# A minibinder along the strand edge of a Roadblock/LAMTOR2 domain

A glutamate stands out at this site. It lies in a β-strand of the target and offers a binder both its backbone and its acidic side chain for hydrogen bonding. The target is a Roadblock/LAMTOR2 domain-containing protein from candidate division NC10, possibly a single domain of it.

Target sequence: MAPSDLQSVLDSLVSRVAGARGAILVGRDGVPIARASRGPGVDLEAAGAGAGLLLRETLAAAERLGQGMVGEVLLEAERGTVAMIPLKNACCLCLLLGPDAVLGRGLFEARRAAFALDQSL

Starting binder, 63 residues: SLRDADGKPILTIHISLNKKPYYNERGELVLPAYLEDSDGNRRDAHVIIKDGKARLELVPPPQ

Computed backbone of the complex, before any changes:
């Protein structure tokens, strides 16, 4: 039940966001738990490992600075954006968006997916 | 605007790879960044990468 629930959530996320390249759920230290891709050529494992590192360090810094809860971290590049959403148990949901994706729609769907994933983790 | 359980605005951290990253005098990679809260307030920052670790530093406001 749990693994198929995680996979179903990721598949739905990627299918509902036009321009999404893929999504990956990683655990502590960037270890992959589940992934969904839209087509070839996306290294989701490398993206998830890098995202986990950045998310962990930026969350820690924001806490030290008393700035409040971090809802997401966005890594903005020429070829698109990686949206990283913190989950329970130091897990992270990463959504890879191509350059033509609508960021607001992607973040909305990613936050919905994150809520569902947190129910299973 | 979205708020956490303590009533503080929720943050989005933006890290840019397409603005000119550079190496500082200590050989650390510096990425431009900013924090944006759910009220729309922004604070410039740097993400500093060295030896496979990252940290975040706020940019002081101009005088």
């Amino acid at each position: 039940m749990a693994p198929s629930d995680l996979q179903s959530v990721l598949d739905s996320l990627v299918s509902r966001v036009a321009g999404a390249r893929g999504a990956i759920l990683v655990g502590r230290d960037g270890v992959p738990i589940a992934r969904a891709s839209r087509g070839p050529g996306v290294d989701l494992e490398a993206a998830g490992a890098g995202a986990g590192l950045l998310l962990r360090e930026t969350l820690a810094a924001a806490e030290r600075l008393g700035q409040g809860m971090v809802g997401e971290v966005l890594l903005e590049a020429e070829r698109g954006t990686v949206a990283m959403i913190p989950l329970k148990n130091a897990c992270c949901l990463c959504l890879l968006l191509g350059p033509d994706a609508v960021l607001g729609r992607g973040l909305f769907e990613a936050r919905r997916a994150a809520f569902a994933l947190d129910q299973s983790l | 605007s979205l708020r956490d359980a303590d009533g503080k605005p929720i943050l989005t951290i933006h890290i840019s790879l397409n603005k000119k990253p550079y190496y500082n005098e200590r050989g650390e990679l510096v990425l431009p960044a900013y924090l944006e809260d759910s009220d729309g307030n922004r604070r410039d920052a740097h993400v500093i990468i060295k030896d496979g670790k990252a940290r975040l530093e706020l940019v002081p406001p101009p005088q």

All structures here are predictions, and every shift in binding is computed from them rather than measured.

That glutamate is Glu76. The binder's first strand runs alongside target residues 69 to 76, pairing backbone to backbone, while its fifth strand rests on a target helix bearing Glu57, Ala61 and Leu65. Each mutant is made from, and compared with, the best design so far, called the working design.

## The paired strands

The first mutant changes binder Ile13 to Asn and Ile15 to His. Both isoleucines join in the backbone pairing; Ile13 also touches target Thr58, Val70 and Val73, and Ile15 touches Val73 and Leu75. The modelled interface deteriorates sharply, and the binder can no longer be placed reliably. Polar side chains probably suit this mostly hydrophobic surface poorly, though the two changes cannot be judged separately.

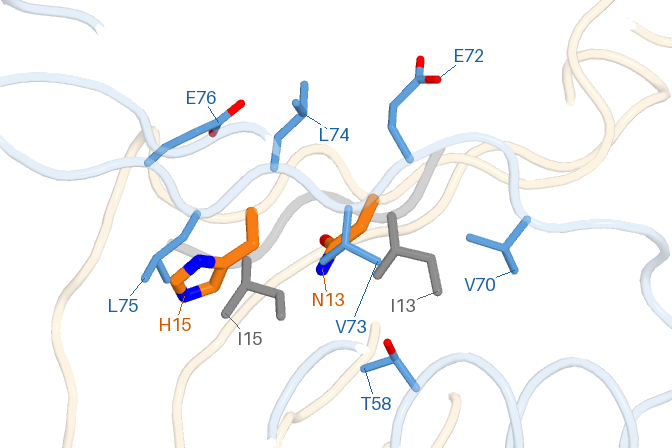
Ile13 to Asn and Ile15 to His, laid onto the earlier pose, with old side chains gray, new ones orange, and target residues including Thr58, Val73 and Leu75 blue. Dashes in these pictures mark polar contacts in a single prediction; the text goes by what most predictions agree on, which may be fewer bonds.

The next changes are His14 to Lys and Leu17 to Trp. Binder His14 hydrogen-bonds to target Glu76, while Leu17, in the following loop, pairs with the Glu76 backbone and touches Leu75 and Ala77. This mutant underperforms in silico. Lys14 meets Glu76 without a hydrogen bond, Trp17 lies against target Glu78, and the binder shifts, losing the backbone bonds of its Leu11. The frayed pairing may explain the decline.

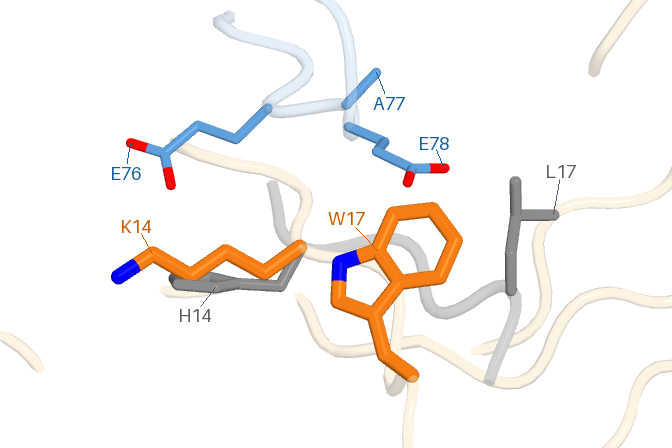
His14 to Lys and Leu17 to Trp near target Glu76, Ala77 and Glu78, with the old binder laid onto the new pose.

Ser16 to Gln alters a residue of the binder's first strand that only grazes target Glu76. The change is predicted to be helpful, and it enters the working design. Gln16 makes equally little contact, but binder Asn18 gains a backbone bond to Glu76. Binder Leu56 also moves from target Ala61 to Ala62, and Leu17 leaves target Leu75. The benefit may be indirect, through longer backbone pairing.

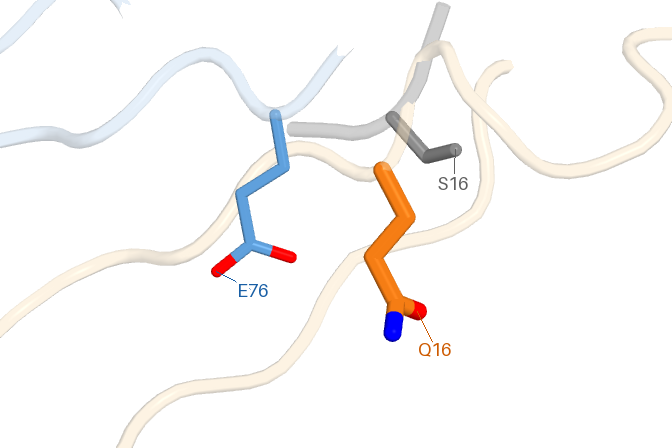
Ser16 to Gln beside target Glu76.

Thr12 to Ser comes with Gln16 to Leu. Binder Thr12 hydrogen-bonds to target Glu72 and touches Leu74, and Gln16 brushes Glu76. The pair is predicted to be harmless but is not kept. Ser12 retains the hydrogen bond without reaching Leu74, and Leu16 rests on Glu76, so small losses and gains may cancel.

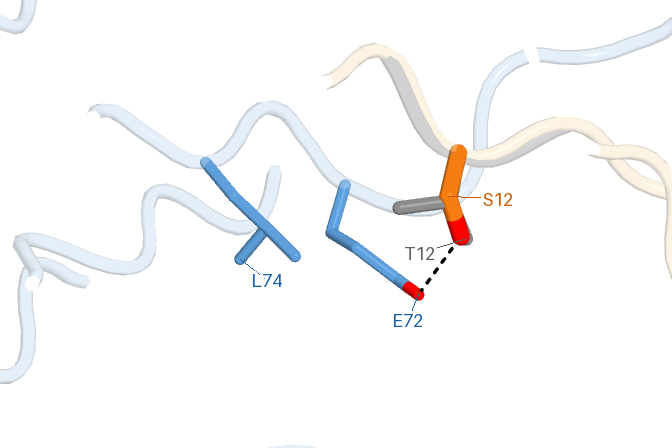
Thr12 to Ser beside target Glu72 and Leu74.

## Between the target's strand and helix

Ile13 to Asp and Leu56 to Gln affect both sides of the site: binder Ile13 lies among target Thr58, Val70 and Val73, and Leu56 on helical Ala62. Together they are expected to hurt badly, and no dependable bound arrangement emerges. Burying a carboxylate among valines is probably costly, although Gln56 may contribute.

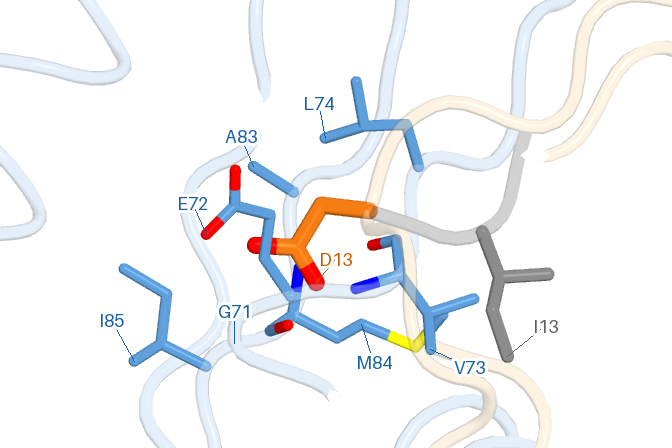
Ile13 to Asp, laid onto the earlier pose, near target Gly71 to Leu74 and Ala83 to Ile85.

## The first strand and its flanking loops

Ala5 to Pro changes a binder loop residue with no lasting target contact. The mutant performs about equally in silico, and Ala5 stays. Pro5 only skims target Met69, probably too lightly to matter.

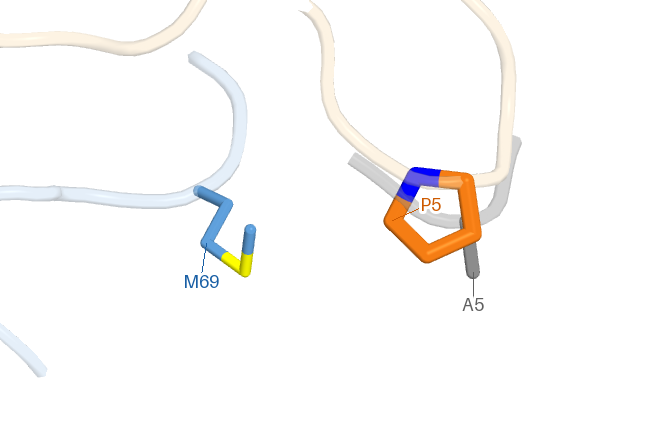
Ala5 to Pro near target Met69.

Another mutant combines Thr12 to Val with Leu17 to His. Binder Thr12 supplies the hydrogen bond to target Glu72, and Leu17 pairs with Glu76 and touches Ala77. The modelled interface deteriorates greatly. The binder docks differently, with Val12 against target Leu74 and Glu76, and His17 scarcely reaching Glu78. Loss of the hydroxyl, the leucine or both may unsettle the strand alignment.

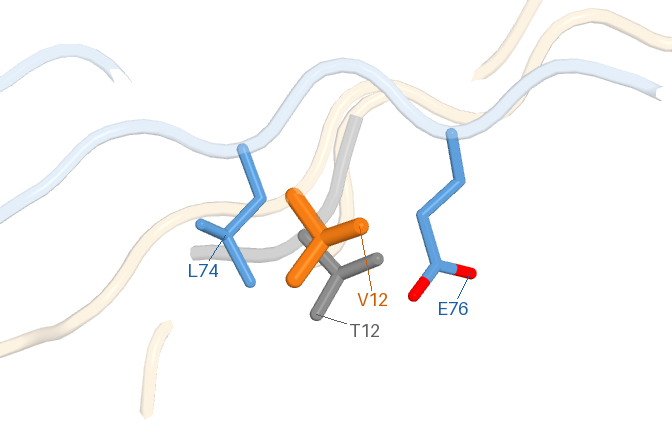
Thr12 to Val near target Leu74 and Glu76, with the old binder laid onto the new pose.

Leu11 to Asn and Thr12 to Asn alter the start of the binder strand. Leu11 nestles against target Gln67, Gly68 and Val70 and bonds to the backbones of Met69 and Gly71; Thr12 meets Glu72 and Leu74. The pair is predicted to be very harmful, leaving the binder's placement uncertain. Asparagine is polar and a poor strand former, so both packing and pairing may suffer.

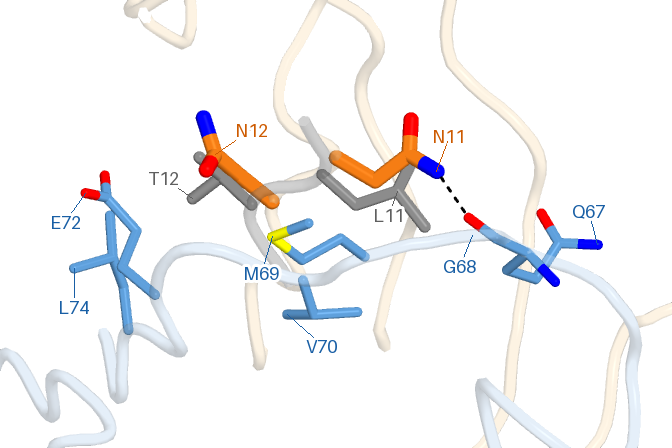
Leu11 to Asn and Thr12 to Asn with target Gln67 to Val70, Glu72 and Leu74.

Leu17 to Phe is paired with Arg43 to Phe. Binder Leu17 contacts target Glu76 and Ala77, while Arg43, in the fourth strand, hydrogen-bonds to target Gln67. The mutant underperforms severely in silico. In a different pose, Phe17 touches target Ala77 and Glu78 without the backbone bond to Glu76, and Phe43 finds Leu65. The new packing apparently cannot replace the lost hydrogen bonds, but either change could be responsible.

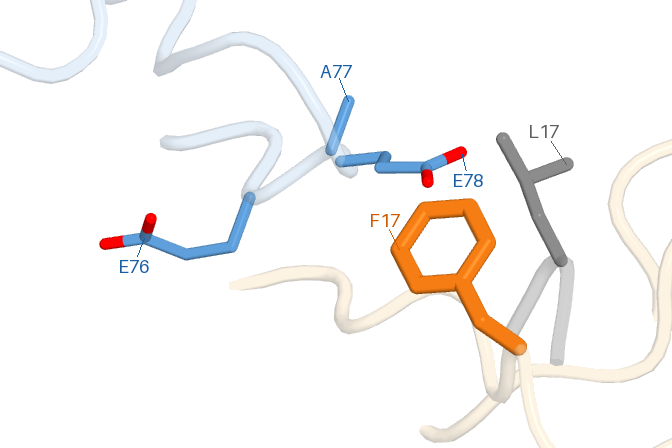
Leu17 to Phe near target Glu76, Ala77 and Glu78, with the old binder laid onto the new pose.

Pro21 to His changes a binder loop position that has no consistent partner on the target. The modelled interface holds steady, and the change is dropped. His21 finds no partner either, which likely explains the indifference.

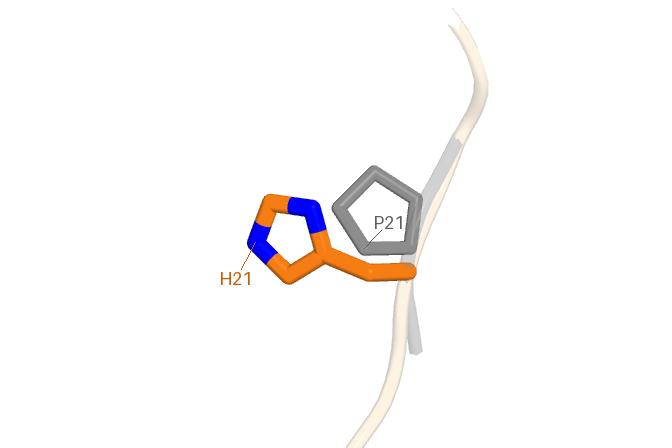
Pro21 to His, with no target residue close enough to draw.

## The helix face and the strand beside it

Leu58 to Glu replaces a fifth-strand binder residue lying against target Leu65 and Gln67. It is expected neither to help nor to hurt, so Leu58 remains. Glu58 hydrogen-bonds to Gln67, binder Leu35 loses touch with that glutamine, and binder Ala54 gains a backbone bond to target Glu57. Polar contacts seem to offset the lost packing.

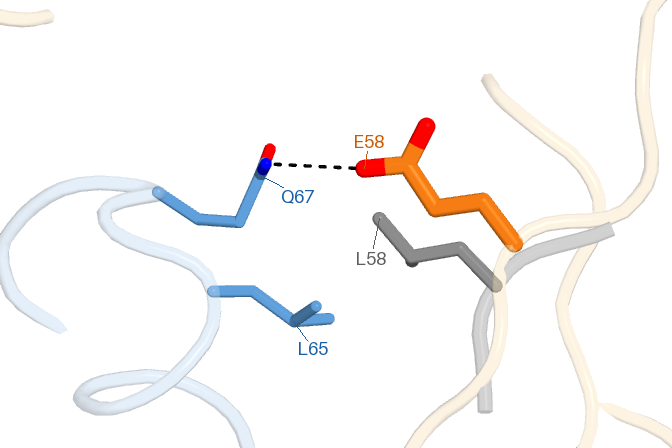
Leu58 to Glu beside target Leu65 and Gln67.

Ile15 to Tyr enlarges a binder side chain that now touches target Leu54, Val73 and Leu75. The change is predicted to be strongly harmful. Yet Tyr15 keeps those contacts and the backbone pairing, and adds a hydrogen bond to target Thr58. The contacts do not explain the result; perhaps the ring fits only with strain.

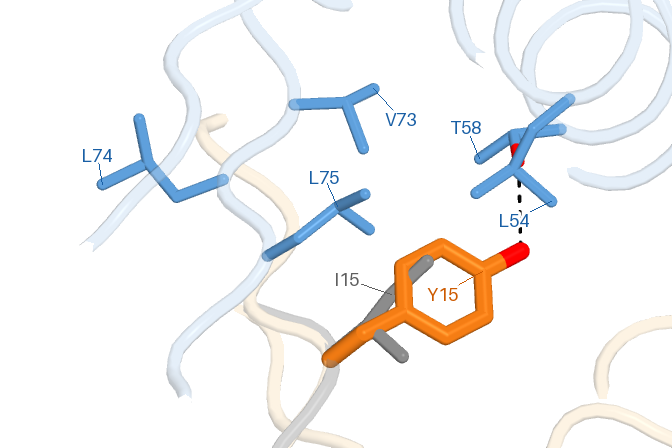
Ile15 to Tyr among target Leu54, Thr58, Val73 and Leu75.

Asn18 to His comes with Leu35 to Tyr. Binder Asn18 bonds to the target's Glu76 backbone and touches Ala77, and Leu35, in the third strand, rests on Gln67. The modelled interface deteriorates markedly. His18 keeps the backbone bond, but Tyr35 hardly reaches Gln67, and binder Leu11 and Leu56 part from target Val70 and Ala62, respectively. Looser packing is a plausible cause, attributable to neither change alone.

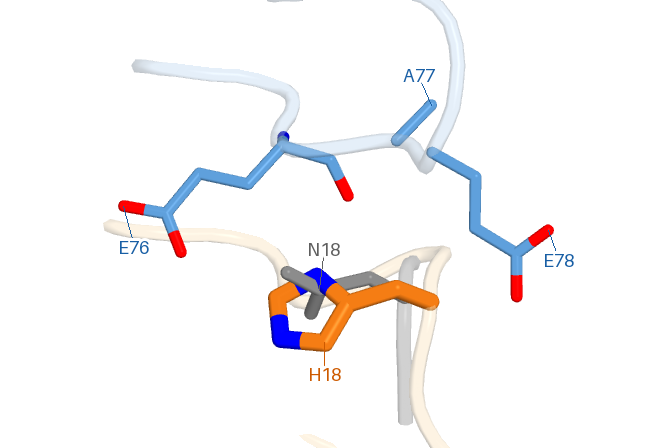
Asn18 to His beside target Glu76, Ala77 and Glu78.

Gln16 to Arg puts a positive charge at a binder position where glutamine only grazes target Glu76. The change is predicted to be harmless and is not kept. Arg16 likewise makes only glancing contact, so the opposite charges apparently add little.

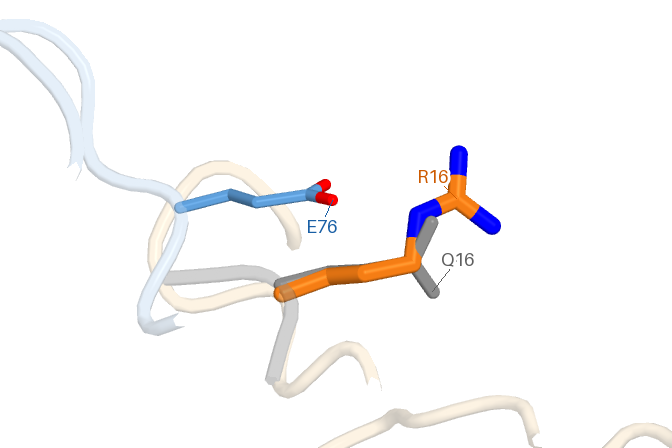
Gln16 to Arg beside target Glu76.

Asp6 to Asn comes with Val47 to Tyr. Binder Asp6 sits in a loop without regular target contact, and Val47, in the fourth strand, just brushes target Leu54. This mutant outperforms the working design by a wide margin in silico, and both changes are carried forward alongside Gln16. Tyr47 lies against target Leu54 and Thr58 and hydrogen-bonds to the threonine. The binder's Ala54 backbone gains bonds to target Glu57 and Arg64, although binder Ile13 and Ile15 lose some packing. Since Asn6 still has no steady partner, tyrosine's reach to the helix is the likelier explanation, but it is not tested alone.

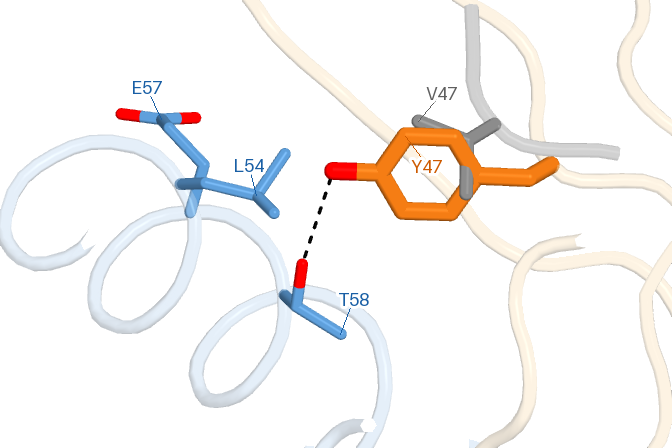
Val47 to Tyr beside target Leu54, Glu57 and Thr58.

Ile15 to Trp is combined with Asn18 to Lys. Binder Ile15 touches target Val73 and Leu75, and Asn18 pairs with Glu76. The changes are expected to hurt greatly. Trp15 trades Val73 for target Leu54, while Lys18 touches Ala77 and Glu78 and loses the backbone bond. Crowding, shortened pairing or both may be at work.

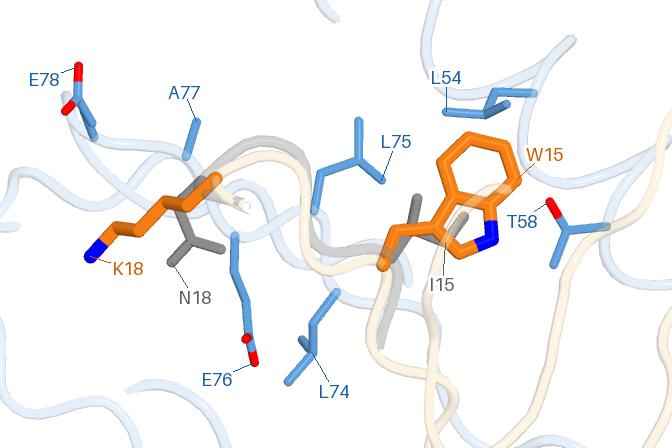
Ile15 to Trp and Asn18 to Lys with target Leu54, Thr58 and Leu74 to Glu78.

Ala54 to His changes a fifth-strand binder residue with backbone bonds to target Glu57 and Arg64. The modelled interface fares about the same, and Ala54 stays. His54 keeps the Arg64 bond and leans on Glu57 instead of bonding to it, seemingly an even exchange.

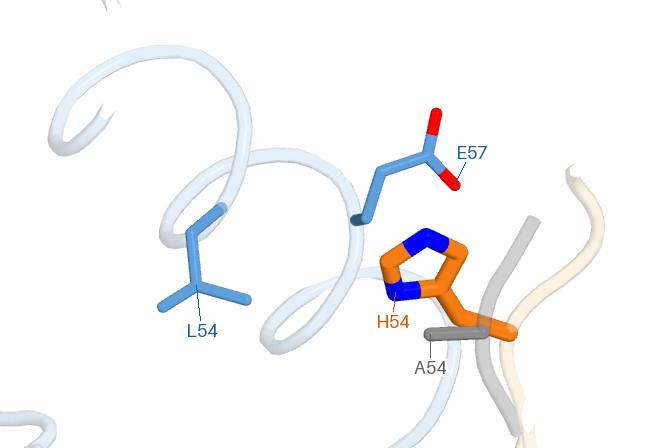
Binder Ala54 to His near target Leu54 and Glu57.

Ile15 to Trp is also made alone, again replacing the binder side chain that meets target Val73 and Leu75. It underperforms heavily in silico. The binder adopts another pose, in which Trp15 touches target Leu54 and Leu75 but loses its backbone pairing. Tryptophan thus needs no help from Lys18 to do harm and, like tyrosine, is probably too bulky here.

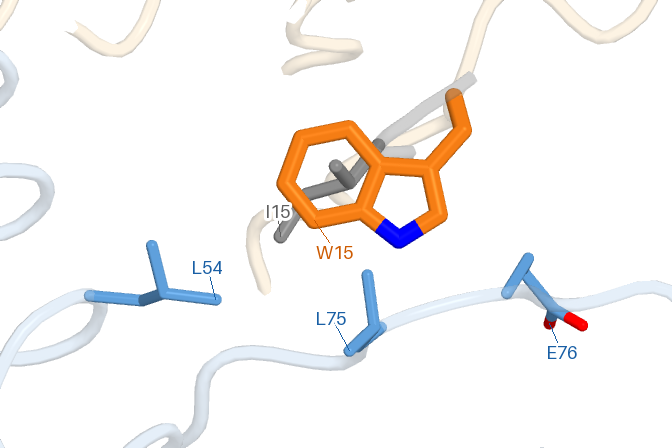
Ile15 to Trp near target Leu54, Leu75 and Glu76, with the old binder laid onto the new pose.

## The whole interface

The best design carries Asp6 to Asn, Ser16 to Gln and Val47 to Tyr. It far outperforms the start in silico, and its interface is predicted with confidence.

Final sequence: SLRDANGKPILTIHIQLNKKPYYNERGELVLPAYLEDSDGNRRDAHYIIKDGKARLELVPPPQ

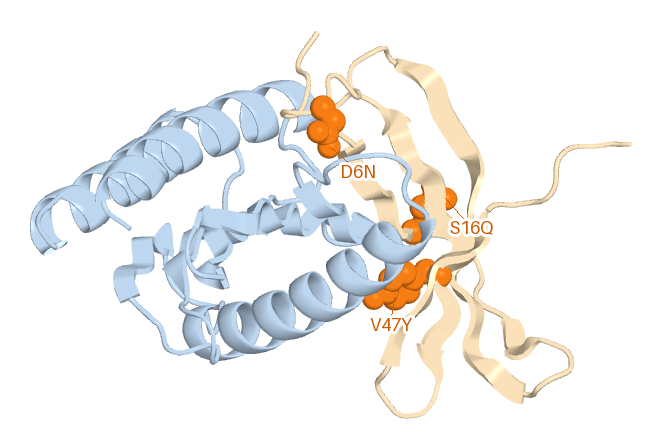
The final complex, with the target pale blue, the binder pale orange, and the changed side chains Asn6, Gln16 and Tyr47 as orange spheres.

The predictions favor a binder whose residues 11 to 18 pair with the target backbone from Met69 to Glu76. Aliphatic side chains at binder positions 11, 13, 15 and 17 supply the packing, while Thr12 and His14 hydrogen-bond to target Glu72 and Glu76. At position 16, glutamine does better than serine, and arginine does about as well as glutamine. Against the target helix, the favored design places Tyr47 on Leu54 and Thr58, and Leu56 on Ala61, Ala62 and Leu65. Binder positions 5, 21, 54 and 58 tolerate the changes tried.

The clearest thing the predictions disfavor is a large aromatic ring at position 15. They also argue against polar residues at 11 and 13, rings at 17 and replacing Asn18, though that evidence comes only from combined changes.